# Reading antibody mutants against a Kocuria aldolase

The target is ketohydroxyglutarate aldolase from Kocuria: MTVVVDDAHRTAMESVCTHLRAEGMHVDQVLAVLGLVTGELPAARLPAVRGVEGVAGVEEQREHRLPPPDAPVQ

Starting antibody Fv, numbered sequentially along each chain: VH: QVQLQQSGPRLVRPSQTLSLTCAISGDSISSTSSAWSWIRQSPSRGLEWLGRTFPLSSSRNKYAVSVESRITVNPDTSRNQFTLQLNSVTPEDTALYYCARQYFSNSDDIGFDYWGQGTLVTVSS VL: QSALTQPASVSGSPGQSITISCTGTSSNDISMDYVHWYQQHPDKAPKVLLYEDSKRPSGVSSRFSGSKSGNTASLTISGLQAEDQADYHCQSLEDTPHYVFGGGTKLTVL

Co-folded model of the target and the binder:
Amino acid sequence: MTVVVDDAHRTAMESVCTHLRAEGMHVDQVLAVLGLVTGELPAARLPAVRGVEGVAGVEEQREHRLPPPDAPVQ
Amino acid sequence: QVQLQQSGPRLVRPSQTLSLTCAISGDSISSTSSAWSWIRQSPSRGLEWLGRTFPLSSSRNKYAVSVESRITVNPDTSRNQFTLQLNSVTPEDTALYYCARQYFSNSDDIGFDYWGQGTLVTVSS
Amino acid sequence: QSALTQPASVSGSPGQSITISCTGTSSNDISMDYVHWYQQHPDKAPKVLLYEDSKRPSGVSSRFSGSKSGNTASLTISGLQAEDQADYHCQSLEDTPHYVFGGGTKLTVL
């Protein structure tokens, strides 16, 4: 799981991380320059984490390969 | 050192509002590393978390489901304190009430690391 | 009732090791959540003993250790001493309520 912090809160990453931990996120890395927080989160806590002030989005772990070509529905 | 000093009445009548105050010294209620909670303890239910506030995000207070219709936790940043209001009390709200700080370091959730002295509140006619 | 189950009491003699368990339910599984432990002496507020399953705050003796396996967290006290006689509470994060404590374990040092 990767939490994306909005531009307005990128200078307040400590506060955002405090709120993420309070909502049950197990924080692995804080990438302050990128505005990203990585870690683990039970699915049941996802709505609460999305509601944390400064959270722009929550993304699944990304892969380093291109998306498969669109499979056209022919 | 961080200290939490509680005040408030010890006897409350049924149907009234229980109000307690927790004064903070050695830390700021506006700390970006802290959340502020009320927890009560009774022989029948043990320790029971009631609710918390994050003063900088007060729109996102959290309350235990068992009391959420009756509870309010309010920060007072000018006095560096926070309050508990529990409406419509019954004798089942008789308990030892604590305020507590939940502390978050950069990498860790330390938990409830400082507690007030406790206030035994009796709800009785 | 508490969503976290602890034995009501345990006992041991000085110098022995004892273990206190804390087990979630099928609906309140703690395998993915942090468990904290608190020590409470009579007439005093609880104090943090262990956080995040097994980490010790500064000032807590290495005689106290913690682990978690599946839905059960464990607190182990080695080299039992008279001052260890207290109540011990586990605590985790749950959706309802948001934080939950175990029912507590009274440790008696014989």
């Amino acid at each position: 799981m990767t939490v994306v912090v909005d531009d307005a809160h990128r200078t307040a990453m400590e506060s955002v991380c405090t709120h993420l931990r309070a909502e049950g996120m197990h924080v692995d890395q804080v990438l302050a320059v990128l505005g990203l927080v990585t870690g683990e989160l039970p699915a049941a806590r996802l709505p609460a984490v999305r509601g944390v002030e400064g959270v722009a989005g929550v993304e699944e772990q990304r892969e380093h390969r291109l998306p498969p070509p669109d499979a056209p529905v022919q | 050192q961080v200290q939490l000093q509680q005040s408030g009445p010890r006897l409350v009548r049924p149907s009234q509002t229980l109000s307690l105050t927790c004064a903070i010294s050695g830390d700021s209620i506006s700390s970006t590393s802290s959340a502020w909670s009320w927890i009560r303890q009774s022989p029948s239910r043990g320790l029971e978390w009631l609710g918390r506030t994050f003063p900088l995000s007060s729109s996102r207070n959290k309350y235990a489901v068992s009391v959420e219709s009756r509870i309010t936790v309010n920060p007072d940043t000018s006095r560096n304190q926070f309050t508990l209001q529990l409406n419509s009390v019954t004798p089942e709200d008789t308990a030892l009430y604590y305020c507590a700080r939940q502390y978050f370091s950069n990498s860790d959730d330390i938990g409830f690391d400082y507690w007030g002295q406790g206030t035994l509140v009796t709800v009785s006619s | 009732q508490s969503a976290l189950t602890q034995p009501a009491s345990v006992s041991g003699s000085p110098g022995q090791s004892i273990t206190i368990s804390c087990t979630g339910t099928s609906s309140n599984d703690i395998s993915m959540d942090y468990v904290h432990w608190y020590q409470q002496h009579p007439d005093k507020a609880p104090k943090v003993l262990l956080y995040e399953d097994s980490k010790r705050p500064s000032g807590v003796s290495s005689r106290f250790s913690g682990s978690k396996s599946g839905n059960t967290a464990s607190l182990t006290i080695s080299g039992l001493q008279a001052e260890d006689q207290a109540d011990y509470h586990c605590q985790s994060l749950e959706d309802t309520p948001h934080y939950v404590f175990g029912g507590g374990t009274k440790l008696t040092v014989l």

All structures and binding changes here come from a computer model's assessment of each interface, not from measurements.

## Mutant 1

Problem: What do heavy S57Q (CDR-H2) and heavy F104N (CDR-H3) do to the starting design?

Solution: Predicted affinity is far lower. Originally, heavy Ser57 hydrogen-bonds to target Glu53, and heavy Phe104 rests on target helix residues Thr18, Arg21 and Ala22. The mutant cannot be placed reliably, and neither swap can be blamed alone.

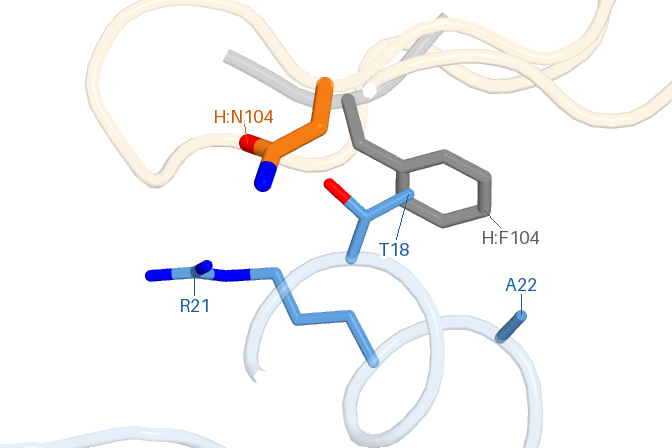
Heavy F104N overlaid on the earlier pose, with the old side chain gray, the new orange, and target Thr18, Arg21 and Ala22 blue. The close-ups each come from a single predicted structure, whose polar contacts are dashed; a bond that most other predictions lack is treated as absent in the text.

## Mutant 2

Problem: How does the starting design respond to heavy F104L alone?

Solution: The swap is predicted to weaken binding greatly, leaving no dependable pose. Leucine is still hydrophobic, so the target helix probably needs the broad, flat surface of a ring.

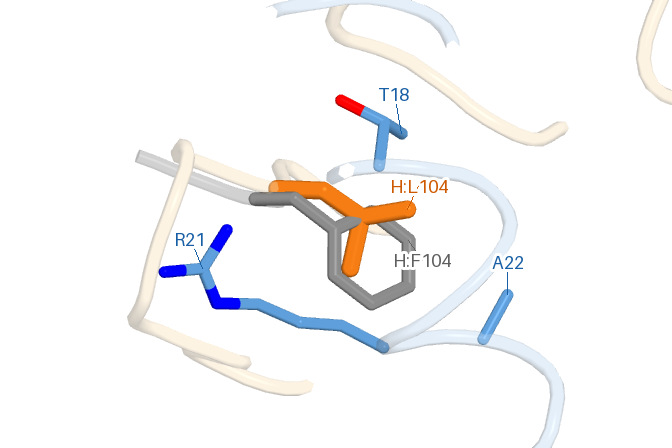
Heavy F104L overlaid on the earlier pose, beside target Thr18, Arg21 and Ala22.

## Mutant 3

Problem: What about heavy F104M with light Y99F (CDR-L3)?

Solution: The pair is expected to reduce affinity sharply. It removes both the heavy Phe104 ring and the light Tyr99 hydroxyl, which bonds to target Ala22's backbone. No convincing complex emerges, and the starting design stays.

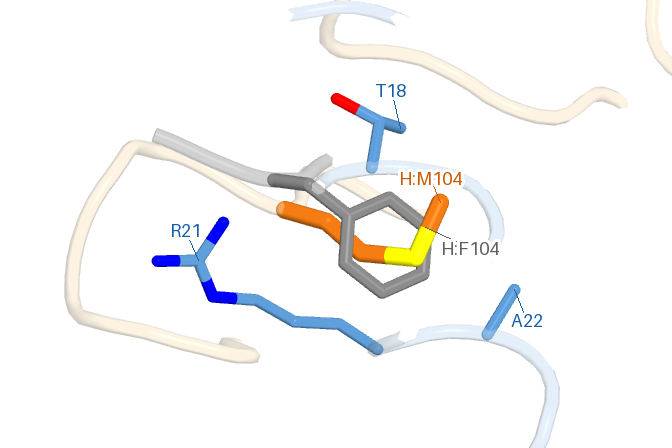
Heavy F104M with target Thr18, Arg21 and Ala22.

## Mutant 4

Problem: Light E94D shortens an acidic CDR-L3 side chain. What follows?

Solution: Predicted affinity is far higher, making this the best design so far. Light Glu94 only grazes target Arg45, whereas Asp94 makes a backbone hydrogen bond to it. Light Pro97 gains packing against target Arg45 and Ala48, and light Asp95 against target Ala44. The loop seems to settle better, although light Leu93 releases target Arg45 and heavy Arg52 loses its bond to target Ala22.

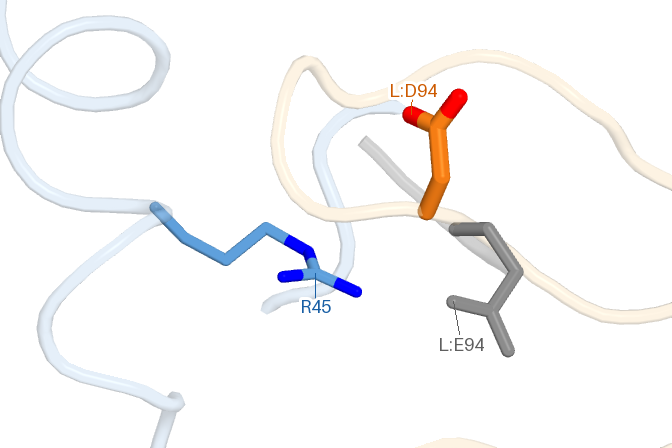
Light E94D with target Arg45.

## Mutant 5

Problem: With light Asp94 carried forward, how do light Y34T (CDR-L1) and light P97E (CDR-L3) fare?

Solution: They are predicted to impair binding severely, and the pose becomes uncertain. Beforehand, light Tyr34 lies against target His26, and light Pro97 against target Glu23, Arg45 and Ala48. Lost packing or an acid near Glu23 could be responsible.

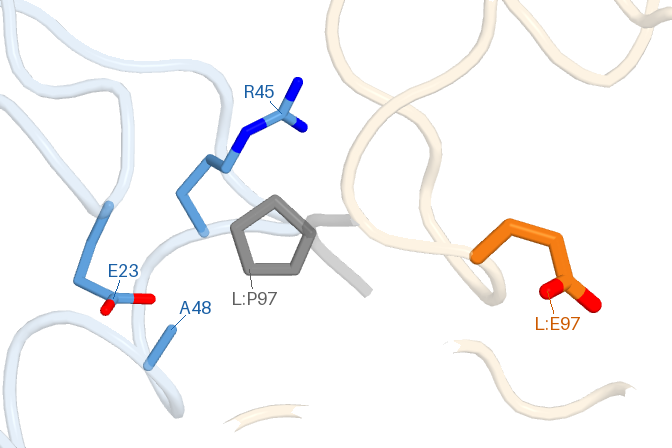
Light P97E overlaid on the earlier pose, beside target Glu23, Arg45 and Ala48.

## Mutant 6

Problem: What happens with two aromatic swaps, heavy F54W (CDR-H2) and light Y34F?

Solution: Predicted affinity is lower. Heavy Trp54 covers target Thr18, His19 and Ala22 as phenylalanine does, and light Phe34 still meets target His26. The contacts do not explain the drop.

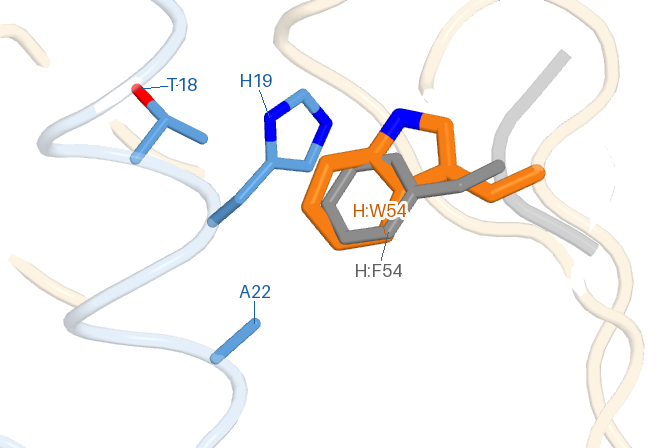
Heavy F54W with target Thr18, His19 and Ala22.

## Mutant 7

Problem: What does light Y99F do by itself?

Solution: It is predicted to weaken binding. In this background either ring merely brushes target Ala22, so the effect may be indirect. Light Asp95 loses its salt bridge to target Arg45 and its packing against Ala44, though heavy Ser57 gains a hydrogen bond to target Glu53.

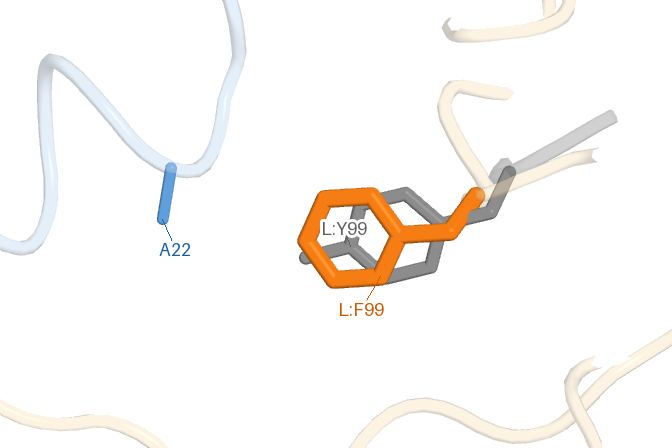
Light Y99F with target Ala22.

## Mutant 8

Problem: Heavy R60S removes a positive charge from CDR-H2. What is the effect?

Solution: Predicted affinity is about the same. Heavy Arg60 bonds to target Gly51's backbone and leans on Val52 and Glu53. Serine instead hydrogen-bonds to target Glu23, perhaps an even trade. Arginine stays.

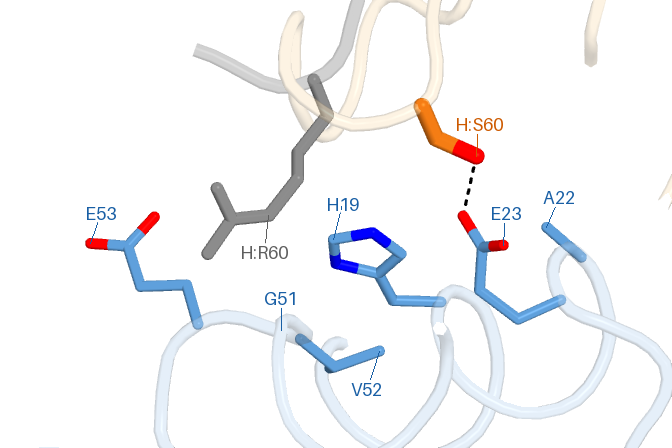
Heavy R60S with target Glu23, Gly51, Val52 and Glu53.

## Mutant 9

Problem: How does heavy F104Y fare with light P97Y?

Solution: The combination is expected to reduce affinity greatly, and yields no trustworthy pose. One swap adds a hydroxyl beside the target helix, while the other puts a bulky ring where proline meets target Glu23, Arg45 and Ala48. This mutant cannot separate their effects.

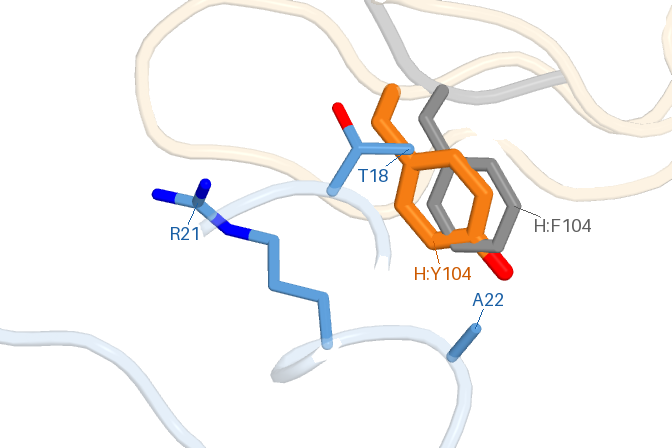
Heavy F104Y with target Thr18, Arg21 and Ala22.

## Mutant 10

Problem: What results from heavy R52I (CDR-H2) plus light D94R?

Solution: Predicted affinity is far lower, with no reliable placement. Isoleucine cannot keep heavy Arg52's salt bridge to target Glu23, and light Arg94 would bring positive charge near target Arg45. Either might disrupt the interface.

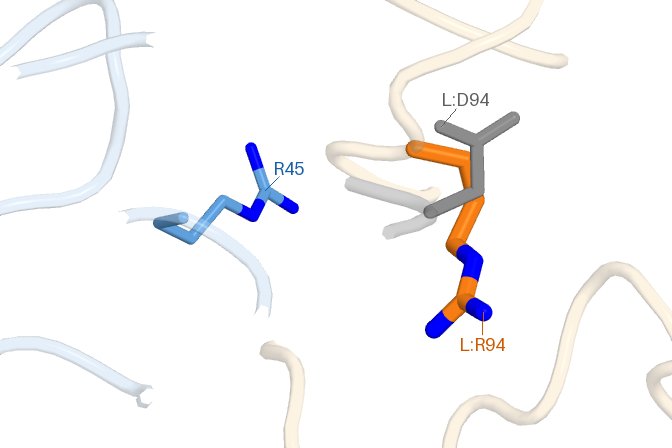
Light D94R with target Arg45.

## Mutant 11

Problem: What do heavy R60Q and heavy D108Y (CDR-H3) do together?

Solution: They are predicted to improve binding, and both are carried forward. Heavy Gln60 keeps target Val52, trading Gly51 and Glu53 for packing against His19. Heavy residue 108 only skims target Arg21, before and after. Heavy Ser33 and Ser59 gain hydrogen bonds to target Glu14 and Glu53, respectively. Neither swap earns sole credit. Light Asp95 loses the same contacts as in mutant 7, so that loss alone seems not to decide the outcome.

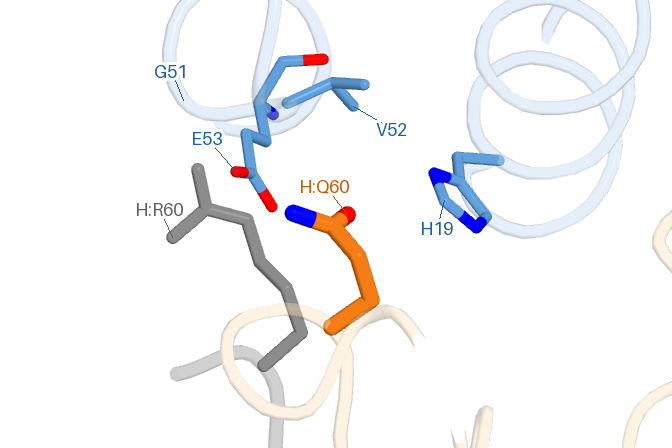
Heavy R60Q with target His19, Gly51, Val52 and Glu53.

## Mutant 12

Problem: On this background, what does heavy F104Y do alone?

Solution: It leaves predicted affinity essentially unchanged and is not kept. Tyrosine covers target Thr18, Arg21 and Ala22 just as phenylalanine does. This points to light P97Y as the trouble in mutant 9, though the backgrounds differ.

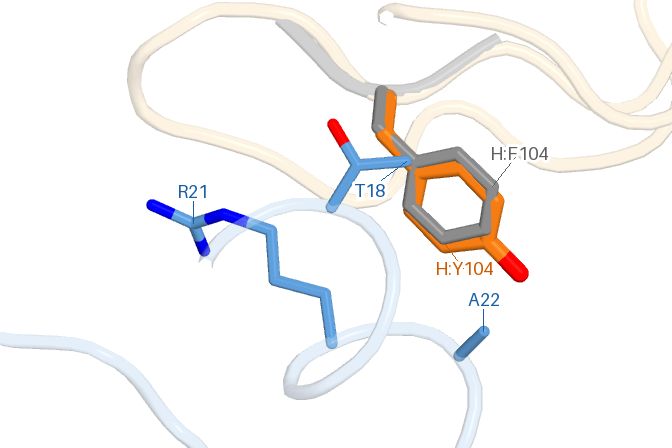
Heavy F104Y with target Thr18, Arg21 and Ala22.

## Mutant 13

Problem: What if heavy F104Y comes with light P97G?

Solution: Predicted affinity holds roughly steady, and neither swap is kept. Heavy Tyr104 preserves the helix packing, while light Gly97 gives up proline's contacts and barely reaches target Arg45. Heavy Arg52 regains its bond to target Ala22's backbone, possibly compensating.

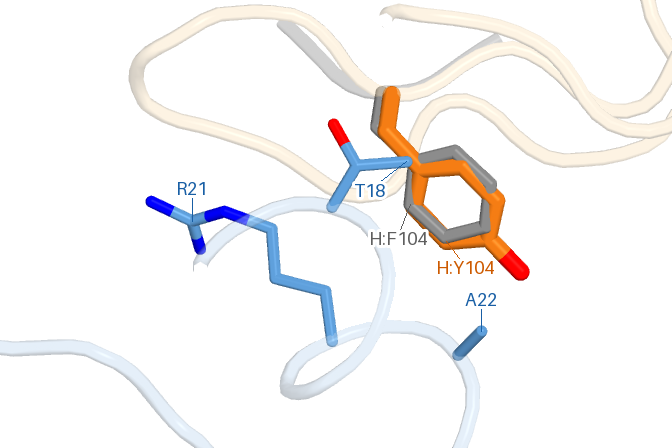
Heavy F104Y beside target Thr18, Arg21 and Ala22.

## Mutant 14

Problem: How do light M32Y (CDR-L1) and light Y99E fare?

Solution: This pair is expected to enhance affinity and becomes the best design so far. Light Met32 offers a backbone hydrogen bond to target His26 and packing against Pro42. Tyrosine bonds to the backbones of target Gly24, His26 and Glu40, and lies against His26, Glu40, Leu41 and Pro42. Light Glu99 has no lasting target contact, and heavy Ser33 loses its bond to target Glu14. Tyrosine's ring and hydroxyl plausibly explain the gain, but that swap is not tested alone.

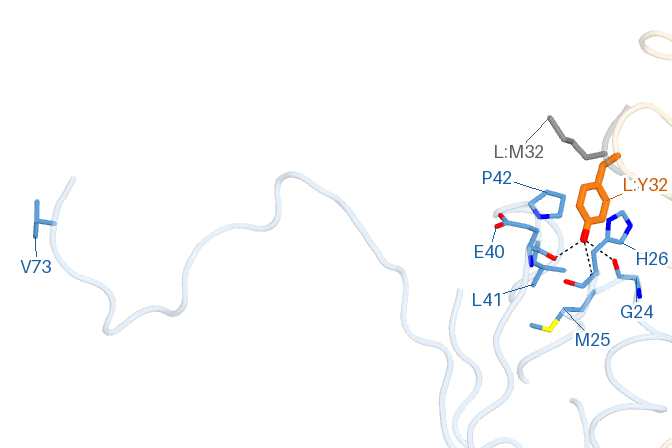
Light M32Y with target Gly24, His26, Glu40, Leu41 and Pro42.

## Mutant 15

Problem: What follows from heavy S107W (CDR-H3) with light Y32D?

Solution: The swaps are predicted to impair binding. Heavy Trp107 turns a glancing contact with target Arg21 into a backbone hydrogen bond. Light Asp32, however, keeps only a backbone bond to target His26 and packing against Pro42, and that smaller footprint probably costs more.

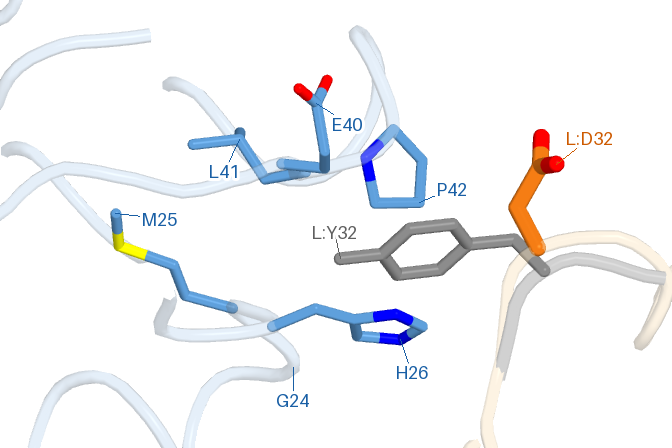
Light Y32D with target Gly24, His26, Glu40, Leu41 and Pro42.

## Mutant 16

Problem: Heavy S57R and light P97K each add a positive charge. What happens?

Solution: Predicted affinity is far lower, and the binding mode is unresolved. Heavy Ser57 only brushes target His19 and Glu53, while light Pro97 sits against target Glu23, Arg45 and Ala48. Longer side chains may crowd either site, and Arg45 may repel lysine.

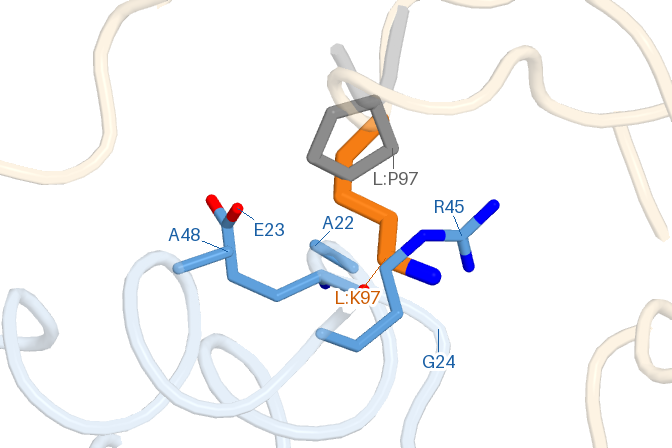
Light P97K overlaid on the earlier pose, beside target Glu23, Arg45 and Ala48.

## Mutant 17

Problem: How does light Y32D fare alongside heavy S57G?

Solution: Together they are predicted to weaken binding greatly. Light Asp32 retains only target Pro42, and heavy Gly57 makes no stable contact. New contacts from heavy Thr32 to target Glu14 and heavy Gln60 to target Glu53 do not compensate. Both Asp32 mutants decline, suggesting that the tyrosine matters, though each carries a second swap.

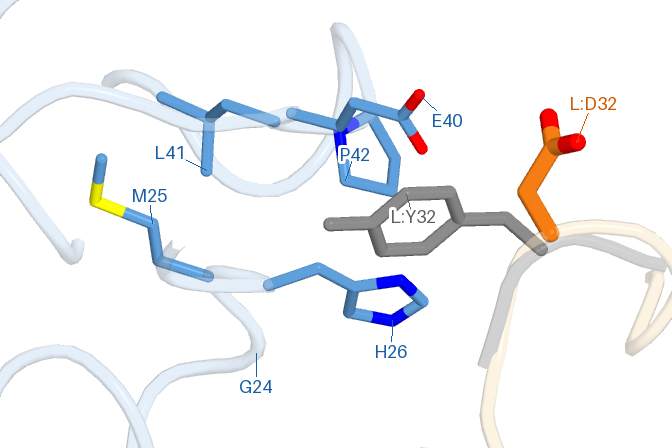
Light Y32D beside target Gly24, His26, Glu40, Leu41 and Pro42.

## What this target wants

Mutant 14 is the best overall, with far higher predicted affinity than the start and a confidently modelled interface. It carries heavy R60Q and D108Y, plus light M32Y, E94D and Y99E.

Final sequence: VH: QVQLQQSGPRLVRPSQTLSLTCAISGDSISSTSSAWSWIRQSPSRGLEWLGRTFPLSSSQNKYAVSVESRITVNPDTSRNQFTLQLNSVTPEDTALYYCARQYFSNSYDIGFDYWGQGTLVTVSS VL: QSALTQPASVSGSPGQSITISCTGTSSNDISYDYVHWYQQHPDKAPKVLLYEDSKRPSGVSSRFSGSKSGNTASLTISGLQAEDQADYHCQSLDDTPHEVFGGGTKLTVL

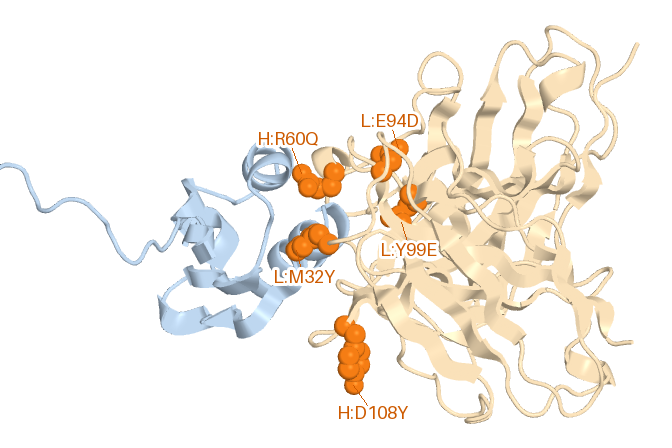
The final complex, with the target pale blue, the binder pale orange and side chains that differ from the start as orange spheres.

On the heavy chain, the predictions favor aromatic rings against the target helix spanning Thr18 to Ala22: phenylalanine at 54, and phenylalanine or tyrosine at 104. Heavy Arg52 and framework Lys62 pair with target Glu23, while heavy Gln60 meets target His19 and Val52.

On the light chain, they favor Tyr32 and Tyr34 around target His26, and Asp33 and Asp94 at target Arg45, through a salt bridge and a backbone hydrogen bond respectively. Light E94D is the only swap predicted to strengthen binding on its own. Light position 97 appears to suit a compact residue, proline or glycine.

The predictions disfavor nonaromatic residues at heavy 104 and phenylalanine at light 99. On the less certain evidence of paired swaps, they also disfavor removing heavy Arg52, or placing aspartate at light 32, arginine at light 94, or bulky or charged residues at light 97.